Engineer: The target is Immunity protein 50, and the binder is a 69-residue minibinder.

Target sequence: MISHAELVESIFGYWPEFSDGRIEFFSFEQPGIVCLRIFYIDSNIQKAAAVSLRFTGVIDIDLSEVLSENVIDVLSVSSTSPAIVTIEGCYGLCGTFKCTSAEVTSVVPNNSFKADGYAAA

Starting binder: NESKEELKKAKEELEELMKEYREAREDFFRALEENGGILSEEQRKMFSKRLKELRERRREIKRRIKELQ

A model of the two together, with the target as the first chain:
């Protein structure tokens, strides 16, 4: 179960698999904190947001294939304890890790559909 | 052996598909930029369908690769 999932659901009307979403930020901090920020667009309803997730109690990290741009096909969090977080990539970062807690820490709507850090000019 | 050759071909297909997906994604963002972030319903359906089809083909190839390993 993901804490504060309603913050994401209030934007899109559902909990997305984050398909076509770009990973804008990824970090690992000891003793087992993973942070992930995803820019996700649902073009059919013209909604977009940068969604930040924080995972704690992280163990068994098996992540690979990092590129300069990383795009998600599916991000999923299992209902088991510990939870298994799976990232299937369209390209770039993919793999799995386990966690004891997952939460939404930020949702920033983006009506311009621009991701920060790309074309400033 | 033939399993290794099939695996190599599947990985090559995946690489070509990933290139096609990246190009389709670039086309989508270019269209958004050209239209100020607002696409017609027809455009939204076209891009969404194209990207979804490529992701589904990618998943099929990835599944085949897993079976060959």
């Amino acid at each position: 179960m993901i804490s504060h999932a309603e913050l994401v659901e209030s934007i899109f009307g559902y909990w997305p698999e984050f398909s076509d979403g770009r990973i804008e930020f990824f970090s690992f901090e000891q003793p087992g904190i993973v942070c992930l920020r995803i820019f996700y667009i649902d073009s059919n309803i013209q909604k977009a947001a940068a969604v930040s997730l924080r995972f704690t109690g992280v163990i068994d990290i098996d992540l690979s294939e990092v590129l300069s741009e990383n795009v998600i096909d599916v991000l999923s969090v299992s209902s088991t304890s510990p939870a298994i977080v799976t990232i299937e990539g369209c390209y770039g970062l993919c793999g799995t890790f386990k966690c004891t807690s997952a939460e939404v820490t930020s949702v920033v709507p983006n009506n311009s559909f621009k991701a920060d850090g790309y074309a400033a000019a | 052996n033939e399993s290794k050759e099939e695996l190599k071909k599947a990985k090559e297909e995946l690489e070509e598909l990933m290139k096609e997906y990246r190009e389709a994604r670039e086309d989508f963002f270019r269209a958004l930029e050209e239209n100020g972030g607002i696409l017609s319903e027809e455009q939204r359906k076209m891009f969404s369908k194209r990207l979804k089809e490529l992701r589904e083909r990618r998943r099929e190839i990835k599944r085949r690769i897993k079976e060959l390993q």

What does the site look like?

Analyst: It spans strands and loops, faced by the binder's two helices. The target offers acidic Asp20, Glu69 and Asp73, polar Ser43, Asn44 and Gln46, and packing surfaces at Ile41, Val71, Cys90, Tyr91 and Phe113. All structures and binding outcomes here are computed, not measured.

Engineer: Each trial is compared with the reference, the best design so far. The first changes arginine 25 to tyrosine and glutamate 26 to histidine, in the binder's first helix. What happens?

Analyst: Arg25 forms a salt bridge with target Glu69, hydrogen-bonds to the Asp20 backbone and rests on Val71; binder Glu26 has no steady partner. The pair is predicted to impair binding. Tyr25 lies against target Asp20 and Val71, while His26 hydrogen-bonds to target Glu69, probably a poor substitute for the salt bridge.

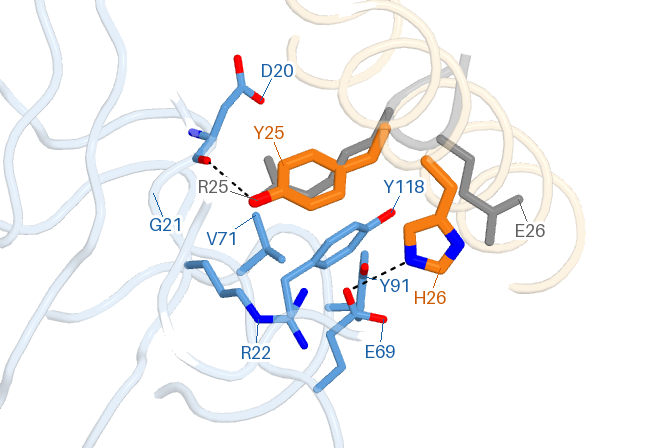
Arginine 25 to tyrosine and glutamate 26 to histidine, with old side chains gray, new ones orange, and target residues including Asp20, Glu69 and Val71 blue. Each close-up shows one of several predicted models, with close polar atoms joined by dashes; the description keeps to bonds found in a majority of the models.

Engineer: What about arginine 25 to tyrosine with asparagine 35 to histidine?

Analyst: Arg25 again gives up its link to target Glu69, while Asn35, later in the same helix, has no lasting contact. Predicted binding is greatly impaired, and the binder cannot be placed reliably. The shared change suggests that tyrosine suits position 25 poorly, though neither trial isolates it.

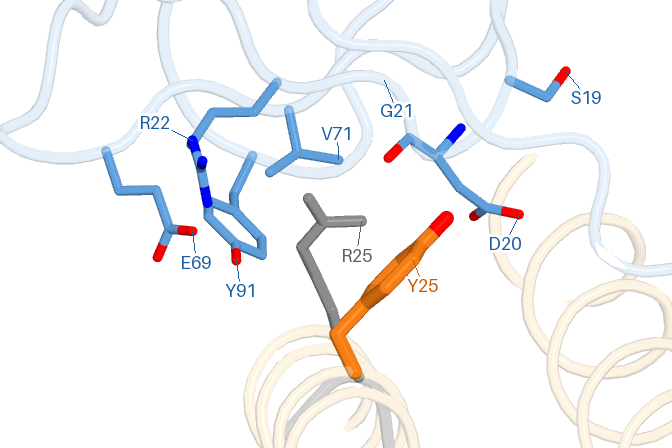
Arginine 25 to tyrosine, laid onto the earlier pose, near target Asp20, Glu69 and Val71.

Engineer: And arginine 22 to lysine with asparagine 35 to histidine?

Analyst: Arg22, in the first helix, leans on target Tyr91, and binder Asn35 is unengaged. This is predicted to improve binding, so both changes enter the reference. Lys22 still meets target Tyr91, and His35 finds no partner. Binder Arg58 trades its salt bridge with target Asp73 for a hydrogen bond to the Cys90 backbone, but the contacts do not clearly explain the gain.

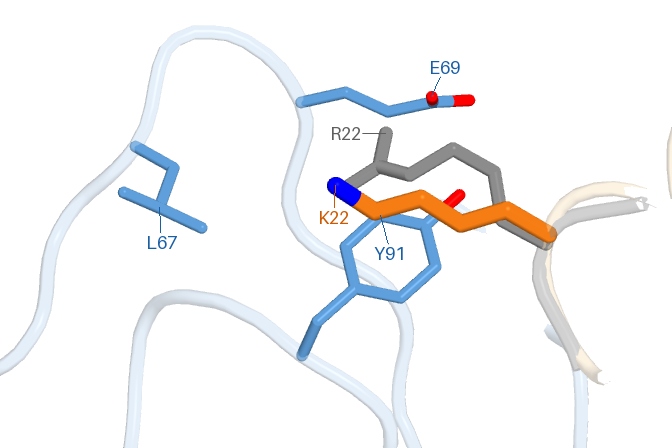
Arginine 22 to lysine, beside target Leu67, Glu69 and Tyr91.

Engineer: How do lysine 11 to glutamate and methionine 18 to threonine fare?

Analyst: Both sit in the first helix, where Met18 touches target Tyr91 and Lys11 makes no steady contact. Modelled binding improves, and both are carried forward. Thr18 keeps that packing with a smaller side chain, and Glu11 stays off the interface. With the same partners as before, the cause is unclear.

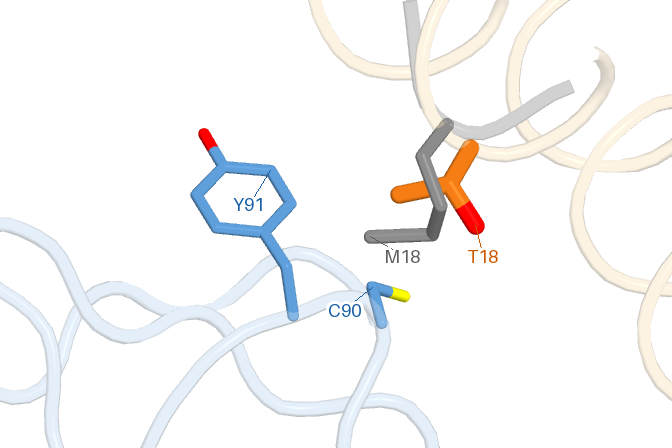
Methionine 18 to threonine, beside target Cys90 and Tyr91.

Engineer: Next come tyrosine 21 to phenylalanine, lysine 22 to methionine and arginine 58 to phenylalanine.

Analyst: In the first helix, Tyr21 hydrogen-bonds to target Asp20 and nestles against Val71, Cys90 and Tyr91, while binder Lys22 also meets Tyr91. In the second, Arg58 bonds to the target backbone at Gly89 and Cys90. The set is predicted to impair binding sharply. All three new side chains touch target Tyr91, but those hydrogen bonds vanish. Nonpolar packing apparently cannot replace them.

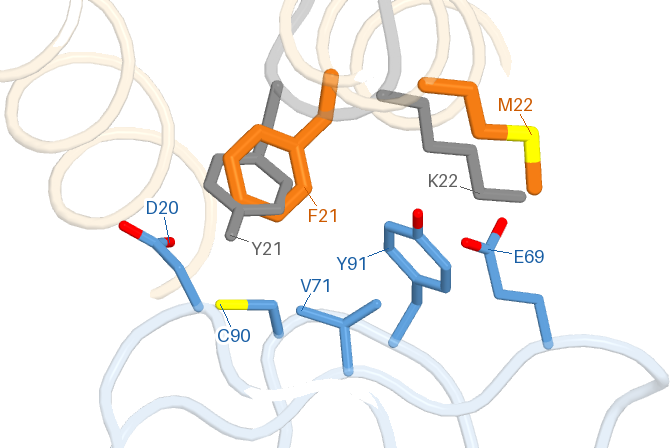
Tyrosine 21 to phenylalanine and lysine 22 to methionine, near target Asp20, Cys90 and Tyr91.

Engineer: What follows from tyrosine 21 to histidine with arginine 55 to tyrosine?

Analyst: Binder Tyr21 shares target Asp20 with Arg55 of the second helix, which forms salt bridges to both Asp20 and Asp73 and lies along target Ser19 and Cys90. Computed binding is severely impaired, with no dependable pose. Removing a positive charge between two carboxylates is a plausible cause, although position 21 may contribute.

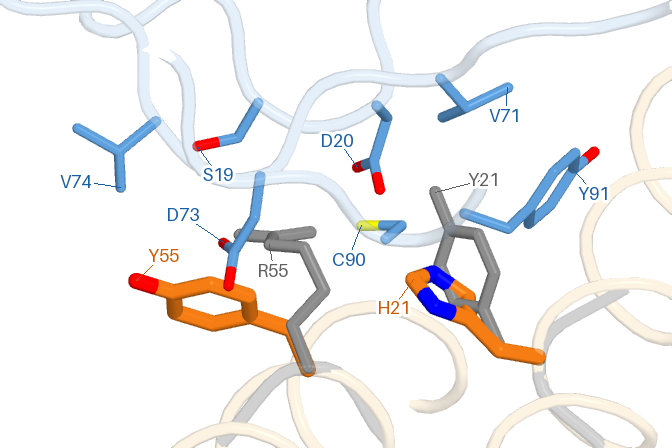
Arginine 55 to tyrosine and tyrosine 21 to histidine, laid onto the earlier pose, near target Asp20, Asp73 and Tyr91.

Engineer: Suppose the changes are tyrosine 21 to methionine, glycine 37 to alanine and arginine 55 to leucine.

Analyst: Tyr21 and Arg55 both hold target Asp20, while Gly37, in the binder's loop, grazes target Ser112 and Phe113. The prediction is a large impairment of binding, and the placement is uncertain. Methionine and leucine cannot donate side-chain hydrogen bonds, which would probably leave that aspartate poorly satisfied.

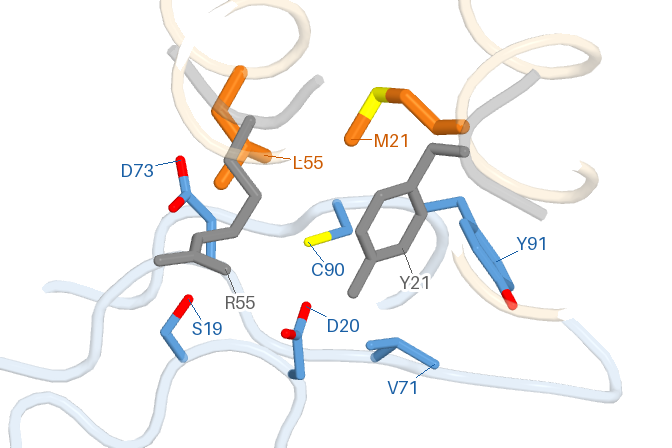
Arginine 55 to leucine and tyrosine 21 to methionine, near target Asp20, Val71 and Asp73.

Engineer: And tyrosine 21 to alanine with leucine 32 to methionine?

Analyst: Tyr21 spans target Asp20, Val71, Cys90 and Tyr91; Leu32, farther along the first helix, meets target Phe113. These changes are expected to impair binding heavily. No trustworthy pose emerges, even with binder Arg55 intact. Alanine lacks both ring and hydroxyl and probably leaves a hollow, though the methionine cannot be cleared.

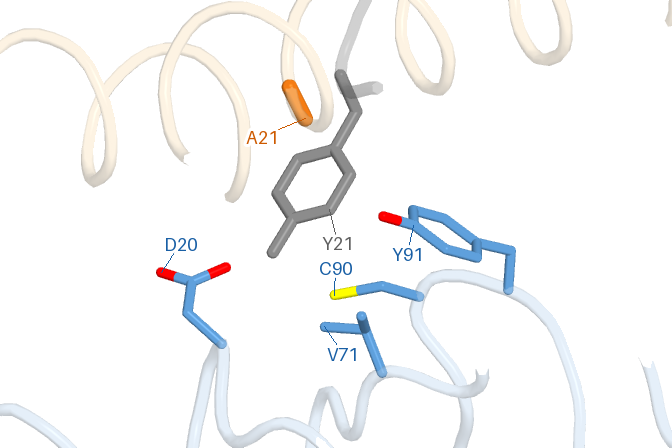
Tyrosine 21 to alanine, facing target Asp20, Val71, Cys90 and Tyr91.

Engineer: What of threonine 18 to arginine, lysine 22 to arginine and leucine 51 to phenylalanine?

Analyst: Thr18 and Lys22 both touch target Tyr91, and Leu51, in the second helix, sits against target Asp20. Predicted binding is strongly impaired. Each replacement is bulkier, so crowding is possible, but there is no reliable structure to show it.

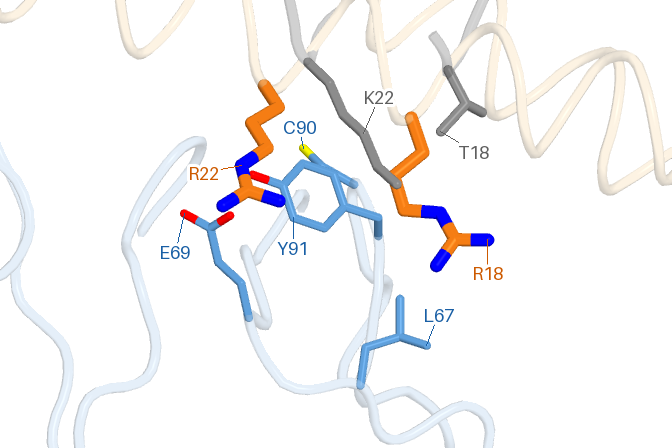
Threonine 18 to arginine and lysine 22 to arginine, near target Glu69, Cys90 and Tyr91.

Engineer: Take glycine 37 to tyrosine, arginine 58 to asparagine and arginine 59 to aspartate.

Analyst: Gly37 only skims the target. Arg58 bonds to the backbone of target Gly89 and Cys90, and its neighbor Arg59 pairs with target Asp73. The combination greatly impairs modelled binding. Tyr37 finds no steady partner, Asn58 hardly reaches target Cys90, and Asp59 sits near target Asp73 and Glu88. Attraction turning into repulsion probably compounds the lost hydrogen bonds.

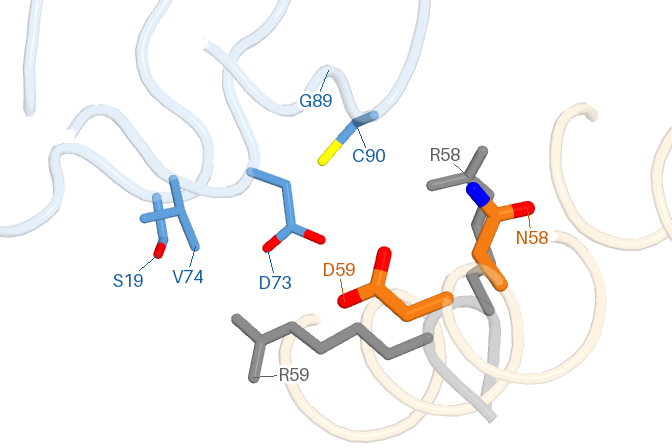
Arginine 59 to aspartate and arginine 58 to asparagine, near target Asp73, Gly89 and Cys90.

Engineer: How about phenylalanine 29 to tyrosine, arginine 44 to lysine and arginine 55 to serine?

Analyst: Phe29, in the first helix, covers target Ile41. In the second, Arg44 hydrogen-bonds to target Gln46 and the Ser43 backbone, and Arg55 bridges target Asp20 and Asp73. Binding is predicted to be badly impaired, and the pose is unresolved. Serine, short and uncharged, seems unable to span those aspartates, but the other changes may also cost something.

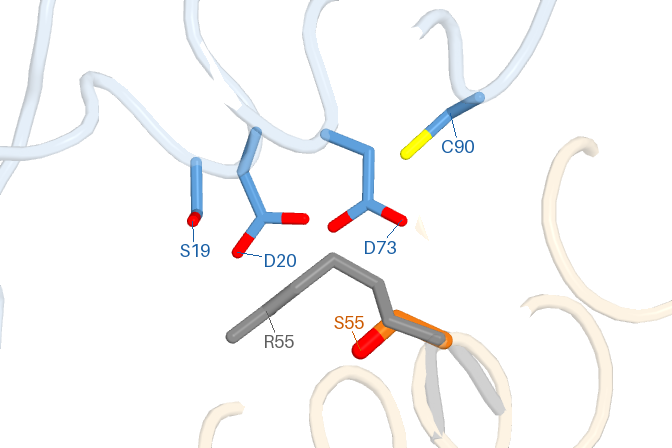
Arginine 55 to serine, laid onto the earlier pose, near target Ser19, Asp20, Asp73 and Cys90.

Engineer: What do threonine 18 to asparagine, leucine 39 to tyrosine and arginine 58 to lysine do?

Analyst: Thr18 rests on target Tyr91, the binder loop's Leu39 brushes target Gln46, and Arg58 holds the target backbone at Gly89 and Cys90. Together they markedly impair computed binding. The binder shifts: Asn18 loses the packing, Tyr39 makes only glancing contacts, and Lys58 bonds to target Cys90 alone. Binder Ser48 also loses its hydrogen bond to target Asn44. Several small losses may add up.

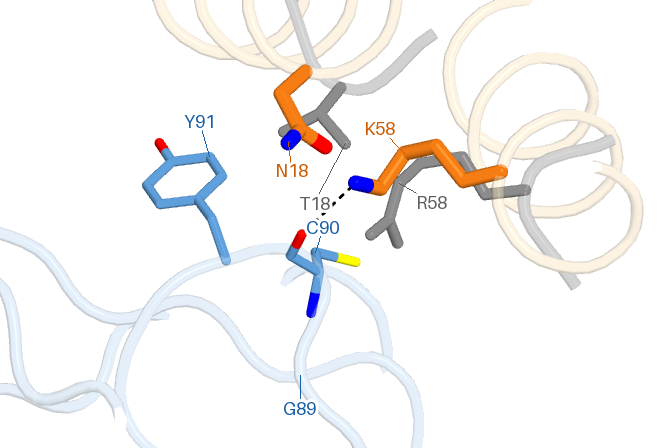
Arginine 58 to lysine and threonine 18 to asparagine, beside target Gly89, Cys90 and Tyr91.

Engineer: Consider tyrosine 21 to phenylalanine, lysine 22 to arginine and arginine 55 to lysine.

Analyst: Tyr21 bonds to target Asp20, Lys22 meets target Tyr91, and Arg55 pairs with target Asp20 and Asp73. A large impairment of binding is predicted. Lys55 keeps both salt bridges and Arg22 gains one with target Glu69, yet the pose moves and Phe21 loses target Asp20 and Val71. Charge alone appears insufficient; the tyrosine's hydroxyl, the arginine's shape or both may set the fit.

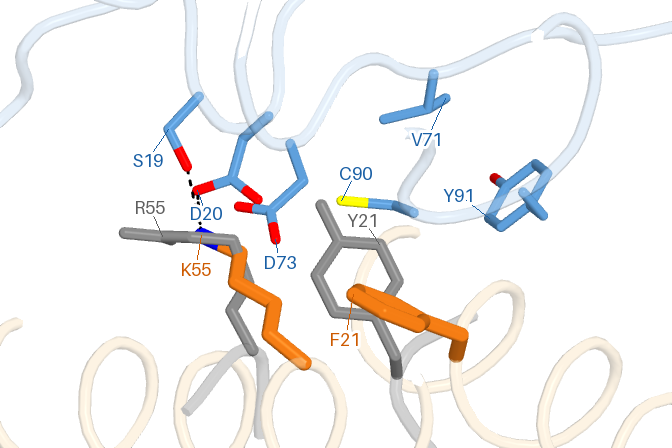
Arginine 55 to lysine and tyrosine 21 to phenylalanine, near target Asp20, Asp73 and Tyr91.

Engineer: And phenylalanine 29 to isoleucine, isoleucine 38 to asparagine and arginine 63 to lysine?

Analyst: Phe29 lies on target Ile41; neither Ile38 in the binder's loop nor Arg63 in its second helix has a steady contact. This trial is predicted to improve binding and becomes the reference. Ile29 only brushes target Ile41, which binder Leu32 now packs against, while Asn38 and Lys63 remain unengaged. The smaller side chain may let Leu32 settle in, though no single change can be credited.

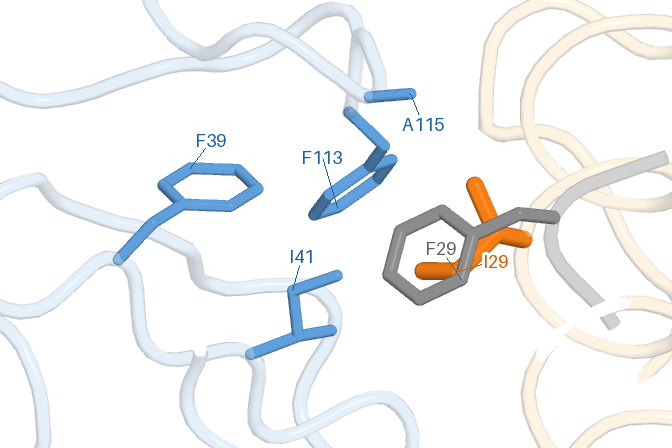
Phenylalanine 29 to isoleucine, near target Phe39, Ile41 and Phe113.

Engineer: What happens with tyrosine 21 to histidine, phenylalanine 28 to leucine and lysine 62 to valine?

Analyst: Tyr21 reaches target Asp20 and Val71, and Phe28, on the same helix, covers target Ile41 and Ser43. Lys62, on the second, now bonds to the target's Gly89 backbone. Modelled binding is severely impaired. His21 keeps its hydrogen bond but loses target Val71, Leu28 loses target Ile41, and Val62 has no partner. Binder Arg25 also loses its salt bridge. New backbone hydrogen bonds from binder Gly37 apparently cannot compensate.

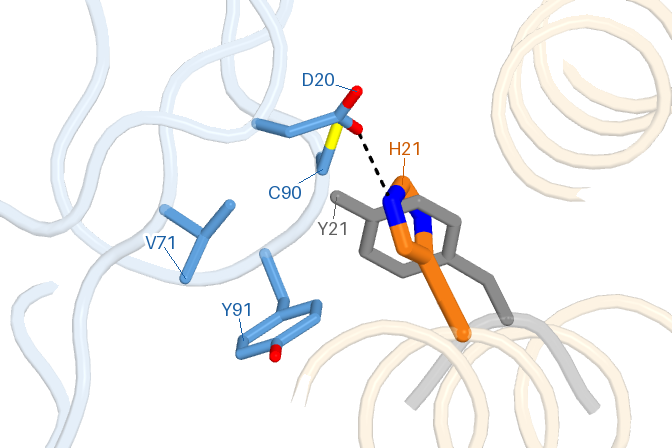
Tyrosine 21 to histidine, facing target Asp20, Val71, Cys90 and Tyr91.

Engineer: What about leucine 32 to alanine with arginine 55 to alanine?

Analyst: Leu32 sits against target Ile41 and Phe113, and Arg55 links target Asp20 and Asp73. The pair is predicted to impair binding greatly, leaving no credible pose. Trimming both probably weakens a hydrophobic contact and a charged anchor at once.

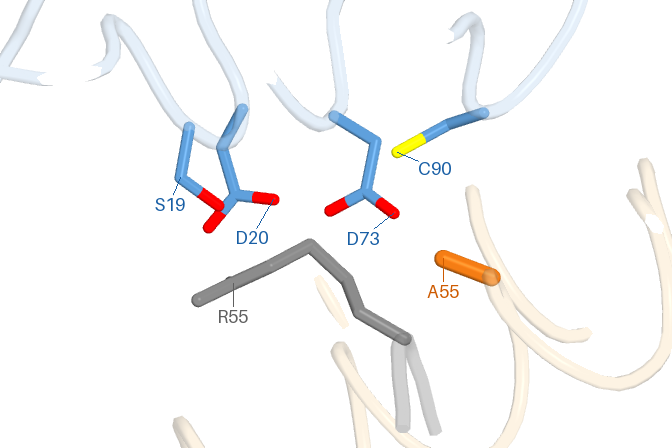
Arginine 55 to alanine, near target Ser19, Asp20, Asp73 and Cys90.

Engineer: Which design is best overall?

Analyst: The reference from the fourteenth trial, with predicted binding much improved over the start and a confidently modelled interface. It carries Glu11, Thr18, Lys22, Ile29, His35, Asn38 and Lys63.

Final binder: NESKEELKKAEEELEELTKEYKEAREDFIRALEEHGGNLSEEQRKMFSKRLKELRERRREIKKRIKELQ

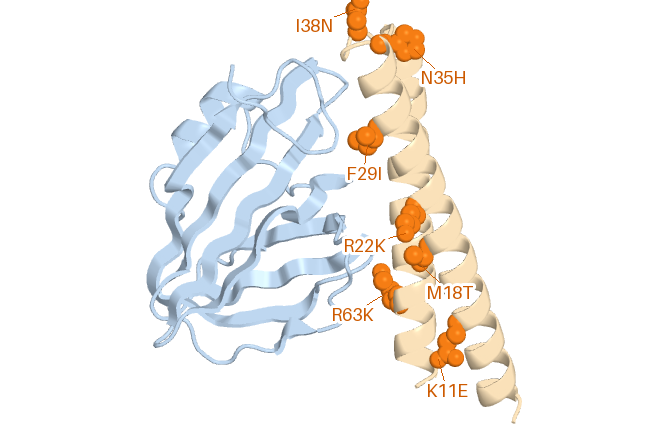
The whole final complex, with the target pale blue, the binder pale orange, and side chains that differ from the start as orange spheres.

Engineer: So what does this target want from a binder?

Analyst: The predictions favor arginines facing its acids: binder Arg25 at target Glu69, Arg55 between target Asp20 and Asp73, and Arg59 at target Asp73. They also favor binder Tyr21, which combines ring packing with a hydrogen bond, and Arg58 and Lys62, long donors that reach the target backbone. Binder Phe28 and Leu32 supply hydrophobic cover around target Ile41, while binder Arg44 and Ser48 hydrogen-bond to the target's polar loop.

Binder positions 18, 22 and 29 can accept somewhat smaller side chains. Because changes come in groups, individual roles remain inferences, but the predictions argue against placing an acid near target Asp73 and against replacing binder Tyr21, Arg25, Arg55 or Arg58.